The target was Immunity protein 22 from Clostridium.

Target sequence: MEIEGVVSLWGGNFNSIIELENYVSLGYTADGDQIYSKFANEFDFGHTDDDSIEYEFYKEQLVSIEVLLKSVSYSEIISDRFKNLLGKNKFDKPVNAIVLLYDYKHEEDIISSDNVKYIGCVSYL

Starting binder sequence: SLREEAEEALRQIKAHPGEGIEERAASLMALIRRFKEIDPPRAKRIYRRLESFFRRTGREFPFPLN

Predicted structure:
């Protein structure tokens, strides 16, 4: 559901930044129709653009919310809000990648895939 | 506004990637750095979108934010 001013967060494990980028990348057919990313297909959120996705990859698995979110655009604001949402400064499992989807609140019917697990949604405004 | 100028510059780079993209990206970085003085998180968001575009299109991204 598109909601301006919120950001949804996923965490997961990838073998390389290239694999993460391929996972979140969208494409186009020769006719110009969008090919949804594997990420979009796995969580059924439909059409997106690459301006709404932010991601980060680490060479090792981490659990700290503050460390995992340090490089993202709204780091200070959303780190505090995700800590409050989870009641702790840790993910349940170690991850080496995070994916953010801006201005979209994910429906919790699809929580995880083989690649990533949905963490939650907070305001970044 | 600086935000609107930076957003438009990014849109143009993405719509017309090609010759002079590095020079146009350098001009956008100047806007981003000025905007960072007003709204650091939003400026960083535009910066990260530009960086992501370069990487996904097979280009090196040589511009530090600071």
């Amino acid at each position: 559901m598109e909601i301006e001013g919120v950001v949804s967060l996923w965490g997961g494990n990838f073998n390389s930044i290239i694999e993460l980028e391929n996972y979140v990348s969208l494409g186009y057919t020769a006719d110009g129709d969008q090919i949804y990313s594997k990420f979009a297909n796995e969580f059924d959120f439909g059409h997106t653009d690459d301006d709404s996705i932010e991601y980060e990859f680490y060479k090792e698995q981490l659990v700290s919310i503050e460390v995992l979110l340090k490089s993202v655009s709204y780091s200070e604001i959303i780190s505090d809000r995700f800590k409050n949402l989870l009641g702790k400064n840790k993910f349940d499992k170690p991850v080496n990648a995070i994916v953010l989807l801006y201005d979209y609140k994910h429906e919790e019917d699809i929580i995880s895939s083989d690649n990533v697990k949905y963490i939650g949604c907070v305001s970044y405004l | 506004s600086l935000r609107e100028e930076a957003e438009e510059a990014l849109r143009q780079i993405k719509a017309h990637p090609g010759e002079g993209i590095e020079e146009r990206a350098a001009s956008l970085m100047a806007l981003i750095r000025r905007f960072k003085e007003i709204d650091p998180p939003r400026a960083k968001r535009i910066y990260r979108r530009l960086e992501s575009f370069f990487r996904r299109t097979g280009r090196e991204f040589p511009f530090p934010l600071n």

All structures and binding effects here are model predictions, so experiments might show something different.

Trial 1 made P41L/R42F in helix 3 of the binder. P41 rested against target Y74, while R42 only grazed target Y74 and L125. The pair was worth a look because it greatly impaired predicted binding. The variant could not be placed reliably on the target. Two bulky hydrophobic groups may have fitted poorly here, though either change could have been responsible.

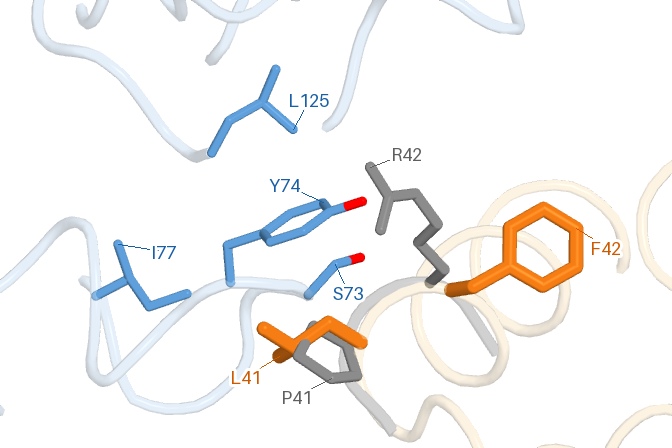
P41L/R42F near target S73, Y74, I77 and L125, with old side chains in gray, new ones in orange and target residues in blue. Each close-up shows one of several predicted models, with close polar atoms joined by dashes; the text follows the consensus of the predictions, so the two can differ.

Trial 2 applied P41I/R45L to the starting binder. P41 lay against target Y74, and R45, a turn along the helix, hydrogen-bonded to the backbone of target D51 and I53 while pressing against S73, Y74 and Y102. The predicted binding verdict: much worsened. No dependable binding arrangement emerged. A leucine side chain cannot donate arginine's hydrogen bonds, a plausible cost, but replacing the proline may also have mattered.

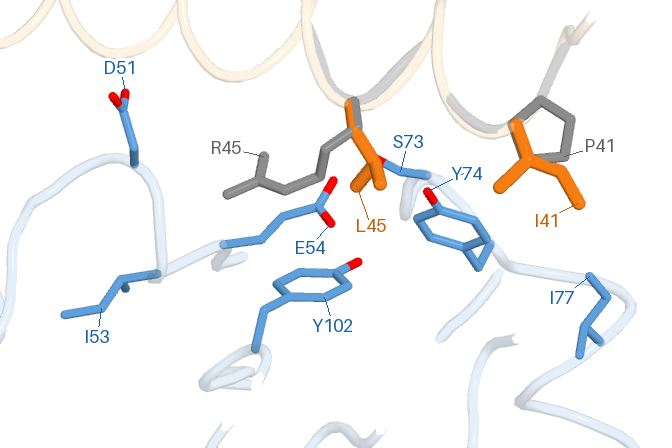
P41I/R45L among target D51, I53, S73, Y74 and Y102.

Trial 3 tested K44M alone. This helix 3 lysine hydrogen-bonded to the backbone of target S71 and V72 and lay along V72 and S73. The direction of predicted binding was steeply downward, and the binder's position became uncertain. Methionine has a similar length but no charged amino group, which suggests that lysine's polar tip mattered.

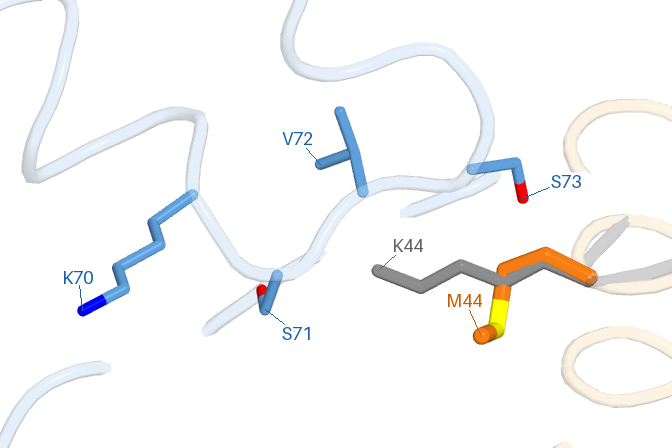
K44M beside target K70, S71, V72 and S73.

Trial 4 introduced R56F near the end of helix 3, where the arginine brushed target V24, S25, D50, I53 and Y55. The change deserved attention because it impaired predicted binding. No reliable complex was obtained, and arginine's faint contacts did not explain the decline.

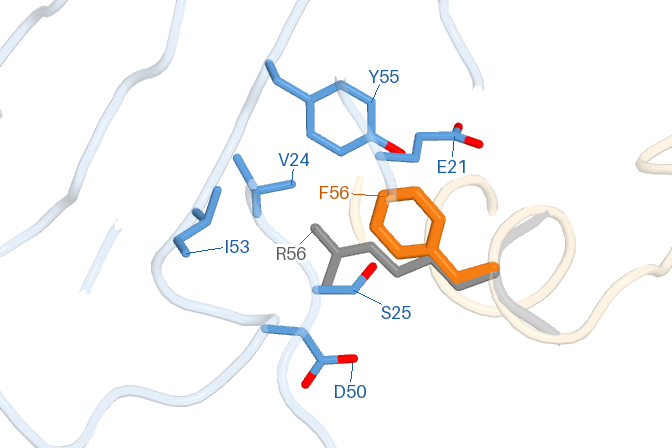
R56F with target E21, V24, S25, D50, I53 and Y55.

Trial 5 made R45F, replacing the binder arginine that linked the backbone of target D51 and I53 with the surface formed by S73, Y74 and Y102. The verdict on modelled binding was a large loss, with no trustworthy placement. An aromatic ring might seem a good partner for tyrosines, but it apparently could not make up for arginine's charge and hydrogen bonds.

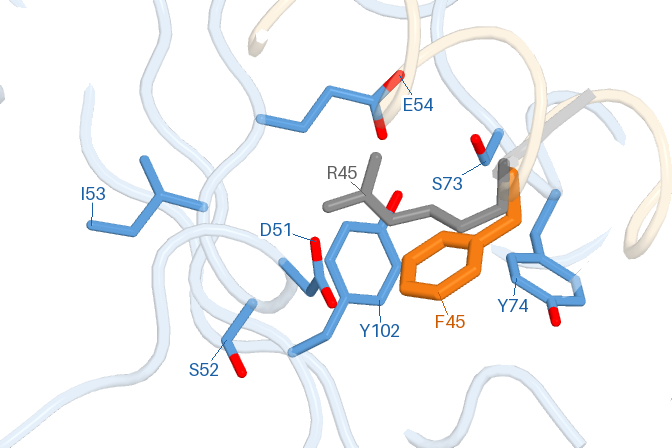
R45F surrounded by target D51, I53, E54, S73, Y74 and Y102.

Trial 6 combined L10F/K44H. Binder L10, in helix 1, had no consistent target contact, whereas K44 held the backbone of target S71 and V72. In summary, predicted binding moved sharply downward. The new contacts could not be established. Histidine is shorter than lysine and mostly neutral, so it may have missed those backbone groups, though L10F could have contributed.

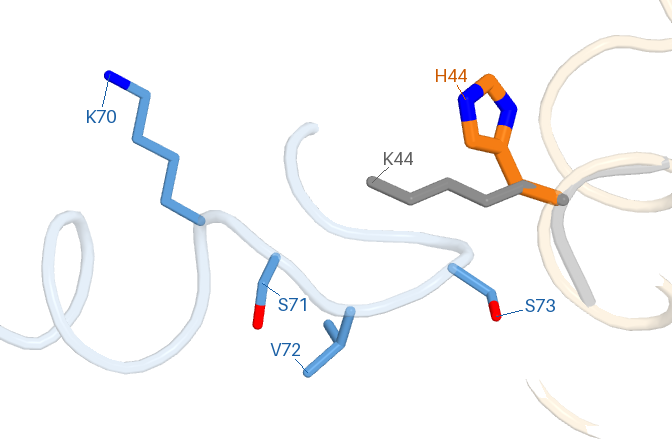
K44H next to target K70, S71, V72 and S73.

Trial 7 reversed a charge with R55E. This helix 3 arginine leaned on target I17 and formed a salt bridge with target E21. The change was instructive because it severely weakened predicted binding. No credible placement remained, probably because an attraction to E21 had become a repulsion between carboxylates.

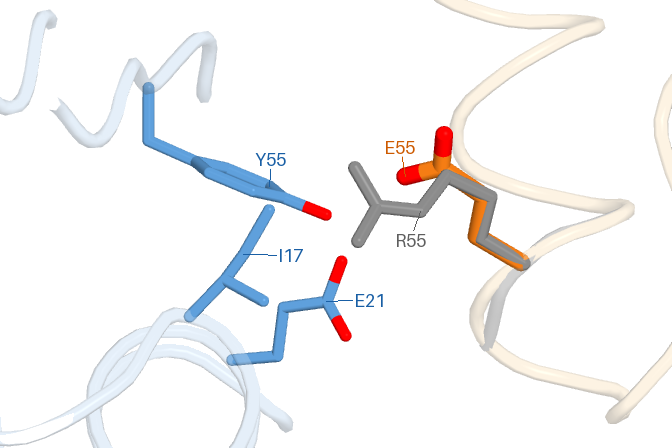
R55E facing target I17, E21 and Y55.

Trial 8 made G18E/R56L, still on the starting binder. G18 sat in a loop without lasting target contact, and R56 only skimmed the surface around target S25 and Y55. The predicted binding verdict: greatly improved, making this the best design so far. Binder L56 settled against target I18, E21 and N22, while binder E18 made no steady contact.

The binder also shifted. Its R3 gained salt bridges to target D49 and D51, and its E7 came close to the similarly charged target D50. Binder K14 lost its bridge to target D51, and K44 let go of target V72. Leucine may have suited the patch at target I18 better than arginine or a rigid phenylalanine ring, but neither change was tested alone. Both were carried forward.

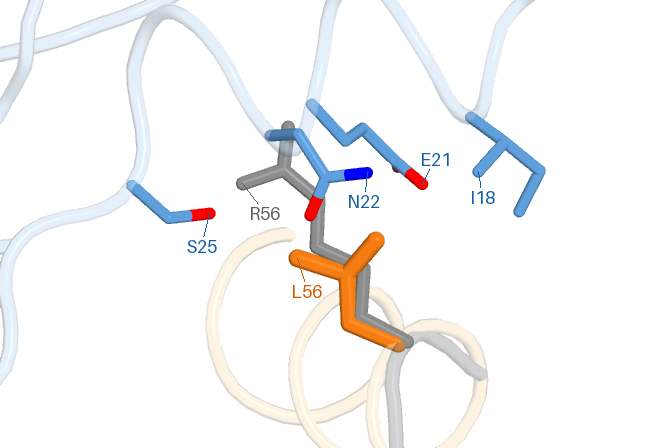
R56L alongside target I18, E21, N22 and S25.

Trial 9 added R55V/L56H to that design. Binder R55 lay across target I17, I18 and E21, forming a salt bridge with E21, while L56 touched target I18, E21 and N22. Predicted binding headed far downward, and the complex could not be modelled with confidence. Valine gave up reach and charge, and histidine was more polar than leucine. Either could have loosened this end of helix 3.

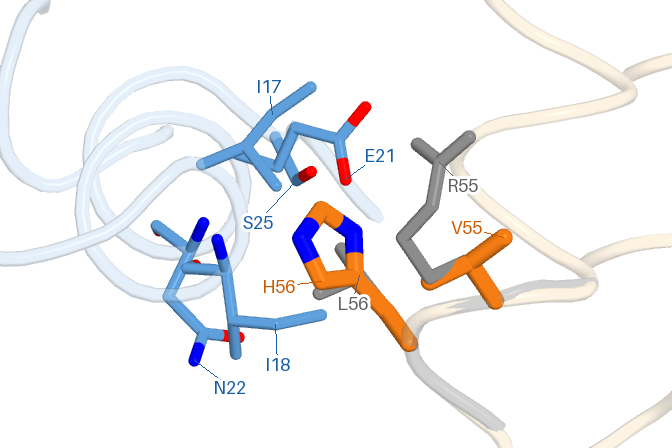
R55V/L56H near target I17, I18, E21, N22 and S25.

Trial 10 tested S52R. This small helix 3 serine sat against target E21 and hydrogen-bonded to both E21 and Y55. The change merited a look because it strongly impaired predicted binding. Arginine instead hydrogen-bonded to target S25, bridged to D50 and leaned on Y55. The binder shifted, restoring the bridge from its K14 to target D51 but losing those from its R3. The long side chain probably did not fit serine's space, so its new contacts came at a price.

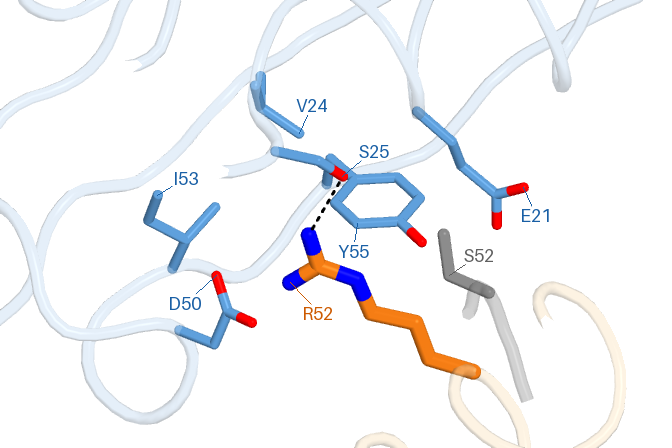
S52R among target E21, S25, D50 and Y55.

Trial 11 paired H16N/K44M. Binder H16, in a loop, touched target A30 and hydrogen-bonded to its backbone, while K44 bonded to the backbone of target S71. The verdict on computed binding was much worse, with no well-defined placement. This agreed with K44M alone and left the effect of H16N unknown.

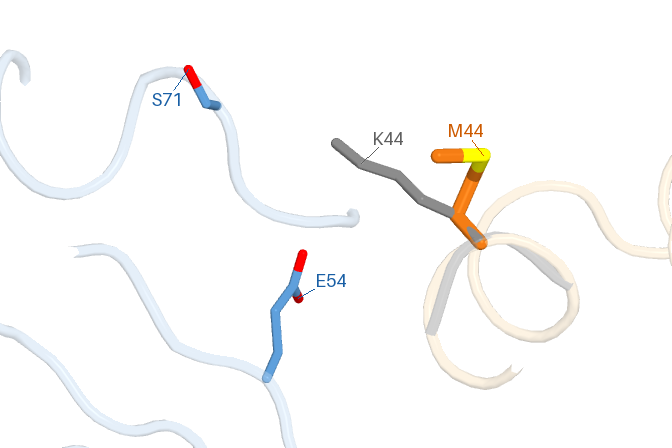
K44M with target E54 and S71.

Trial 12 made E7L in helix 1. The glutamate touched target D51 and hydrogen-bonded to its backbone, but also held a negative charge close to target D50 and D51. The direction of predicted binding was strongly upward. Leucine lay against target D49, D50 and D51, probably relieving repulsion while still covering the surface. A hydrogen bond can be worth giving up when it comes with an unfavorable charge. E7L joined G18E/R56L in the best design so far.

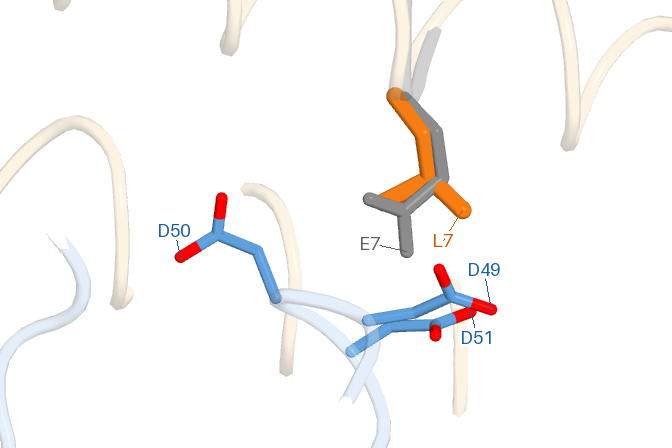
E7L beside target D49, D50 and D51.

Trial 13 introduced A15L/S52K. Binder A15, in helix 1, lightly touched target Y28, T29 and A30, and S52 hydrogen-bonded to target E21 and Y55. The pair was notable because it greatly reduced predicted binding. L15 reached target Y28, while K52 lay on target Y55 and bonded to its backbone. Helix 3 gained salt bridges, but binder K14 and H16 lost their backbone bonds to target L26 and A30. Either larger side chain may have disturbed the fit.

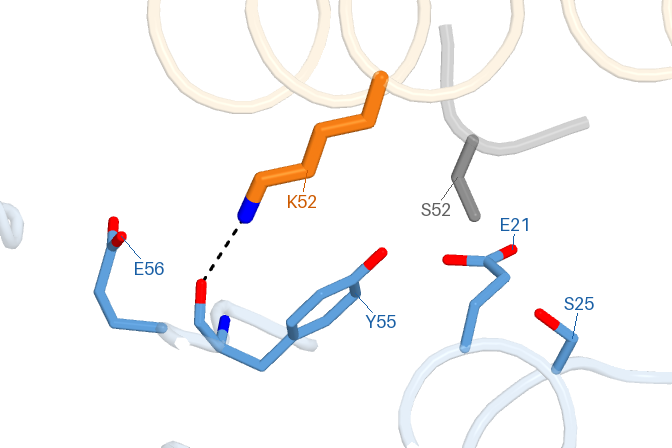
S52K near target E21, S25, Y55 and E56.

Trial 14 tested S52D, exchanging the binder hydroxyl that bonded to target E21 and Y55 for a carboxylate. The predicted binding verdict: sharply worsened. Aspartate kept no stable contact with the target. Although short, it was probably repelled by E21, suggesting that small size alone was not enough here.

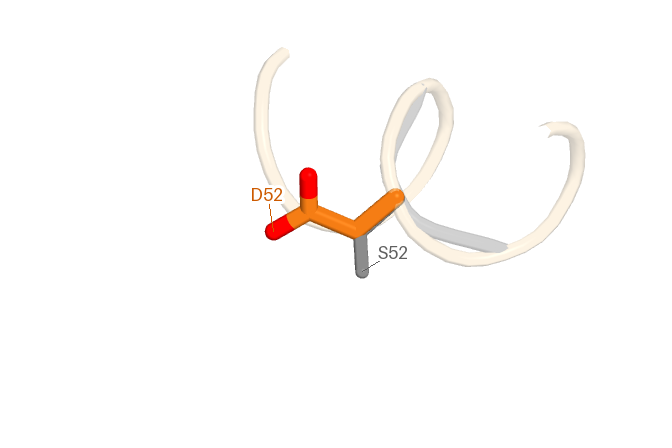
S52D on the binder, with no target residue close enough to be drawn.

Trial 15 combined L10G/R48Q. Binder L10 now rested on target D50, and R48, in helix 3, bonded to the backbone of target Y55 and formed a salt bridge with E56. In summary, predicted binding showed no clear movement. G10 hardly reached target D50, while Q48 kept the backbone bond and lay against target Y55. Among other rearrangements, binder K44 gained a bridge to target E54, which may have helped offset the losses. The pair was not carried forward.

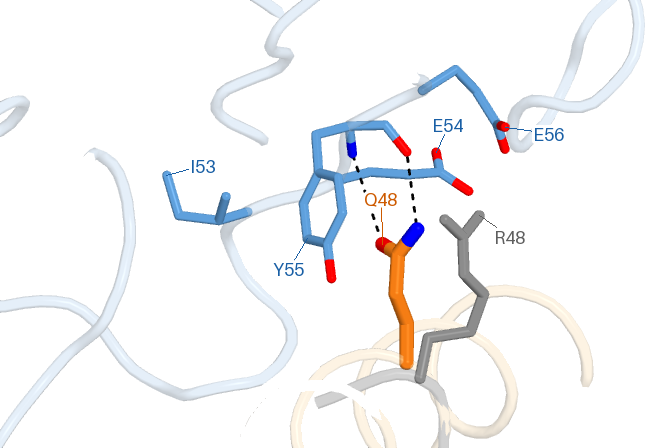
R48Q along target I53, E54, Y55 and E56.

Trial 16 made K14L/L56H. Binder K14, in helix 1, bonded to the backbone of target L26, leaned on Y28 and bridged to D50, while L56 touched target I18 and E21. The pair was worth examining because it weakened predicted binding. L14 retained only the contact with target Y28. H56 kept leucine's neighbors and hydrogen-bonded to target E21 and N22, but binder R49 lost its bonds to target I53 and Y55. The lost polar contacts may have outweighed the new ones, with each change's share unresolved.

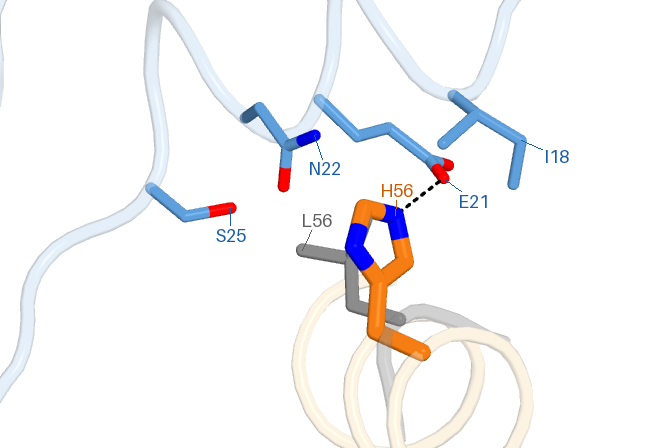
L56H next to target I18, E21, N22 and S25.

Trial 17 tried A15L/S52H, replacing the binder alanine at the edge of target Y28, T29 and A30 and the serine bonded to target E21 and Y55. The verdict on modelled binding was a steep decline. L15 met target Y28, and H52 touched target E21 and S25, bonding to the E21 backbone. Binder H16 lost target A30, and R55 lost target I17. Crowding at position 52 would fit the earlier results, although A15L was never isolated.

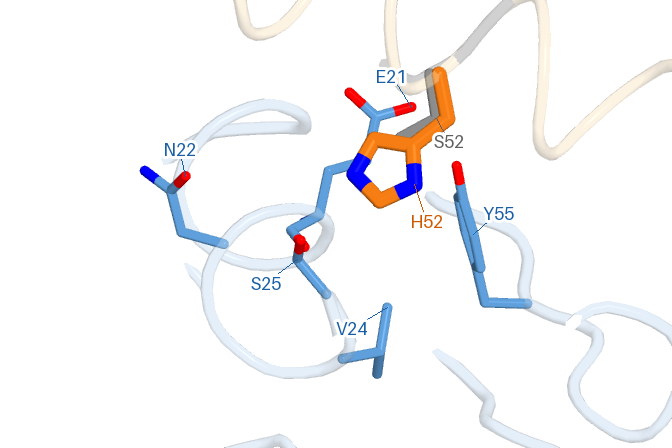
S52H among target E21, N22, V24, S25 and Y55.

Trial 18 made L7F/R11Q in helix 1. L7 covered target D49, D50 and D51, and R11 lay against target Y28. Predicted binding turned sharply downward. F7 touched target D49 and D50 but not D51, Q11 still met target Y28, and binder R49 lost its hydrogen bond to target Y55. These modest differences did not fully explain the drop. An awkward ring or reduced positive charge near an acidic surface may have contributed.

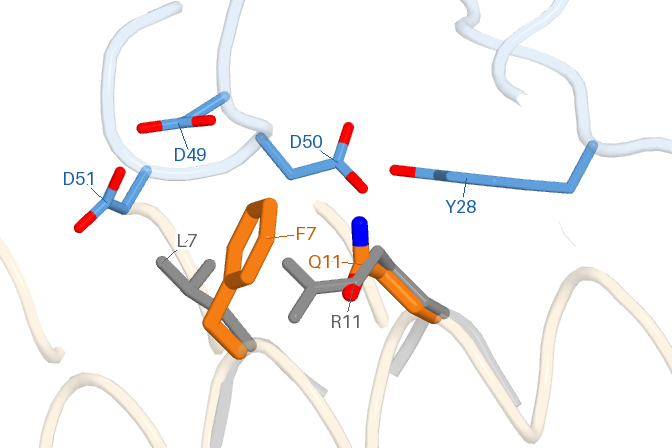
L7F/R11Q with target Y28, D49, D50 and D51.

Trial 19 tested R45D. Binder R45 now hydrogen-bonded to target S73 and the D51 backbone, and nestled against target D51, E54 and Y102. The change was informative because it severely impaired predicted binding. No reliable placement was found. Aspartate lacked arginine's reach and hydrogen-bond donors, and the target's nearby acids probably repelled it.

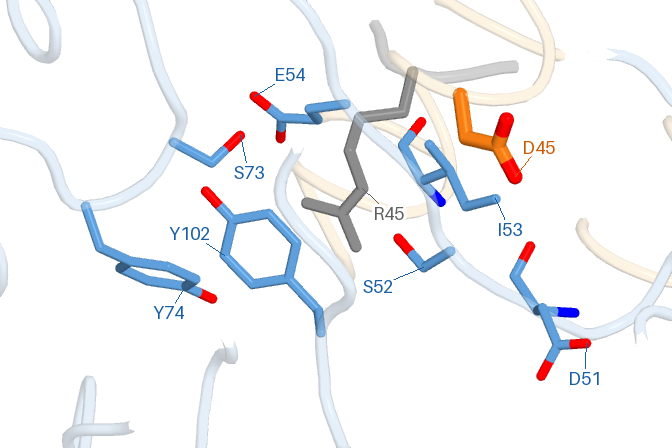
R45D amid target D51, I53, E54, S73, Y74 and Y102.

The best design overall was E7L/G18E/R56L, from trial 12. It had a confidently modelled interface and was predicted to bind far better than the starting binder.

Final binder sequence: SLREEALEALRQIKAHPEEGIEERAASLMALIRRFKEIDPPRAKRIYRRLESFFRLTGREFPFPLN

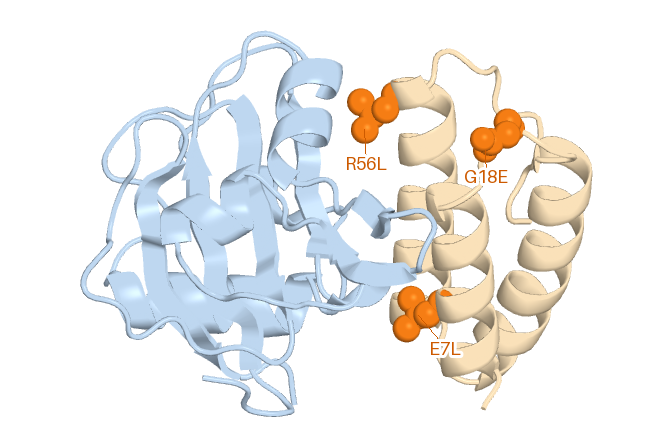
The whole final complex, with the target in pale blue, the binder in pale orange and the side chains changed from the start as orange spheres.

For this target, the predictions favored a binder whose helix 3 offered positive charges and hydrogen-bond donors to acidic side chains and exposed backbone. Single changes gave the clearest support for binder K44 at the backbone of target S71, R45 between target D51, S73 and Y102, and R55 at target E21. Binder position 52 did best as a small, neutral serine bonded to target E21 and Y55. Binder P41, R42 and R49 also lined the interface but were not tested individually, and glutamine was tolerated at 48 alongside L10G.

The predictions also favored medium-sized hydrophobic side chains at selected sites: leucine at binder position 7, over target D49 to D51, and leucine at 56, beside target I18, though the latter arrived together with G18E. Binder R3 and K14 supplied salt bridges from helix 1 to those same aspartates. The predictions argued against acidic side chains facing target E21 or D49 to D51, bulky residues at binder position 52, and hydrophobic replacements for binder K44 and R45.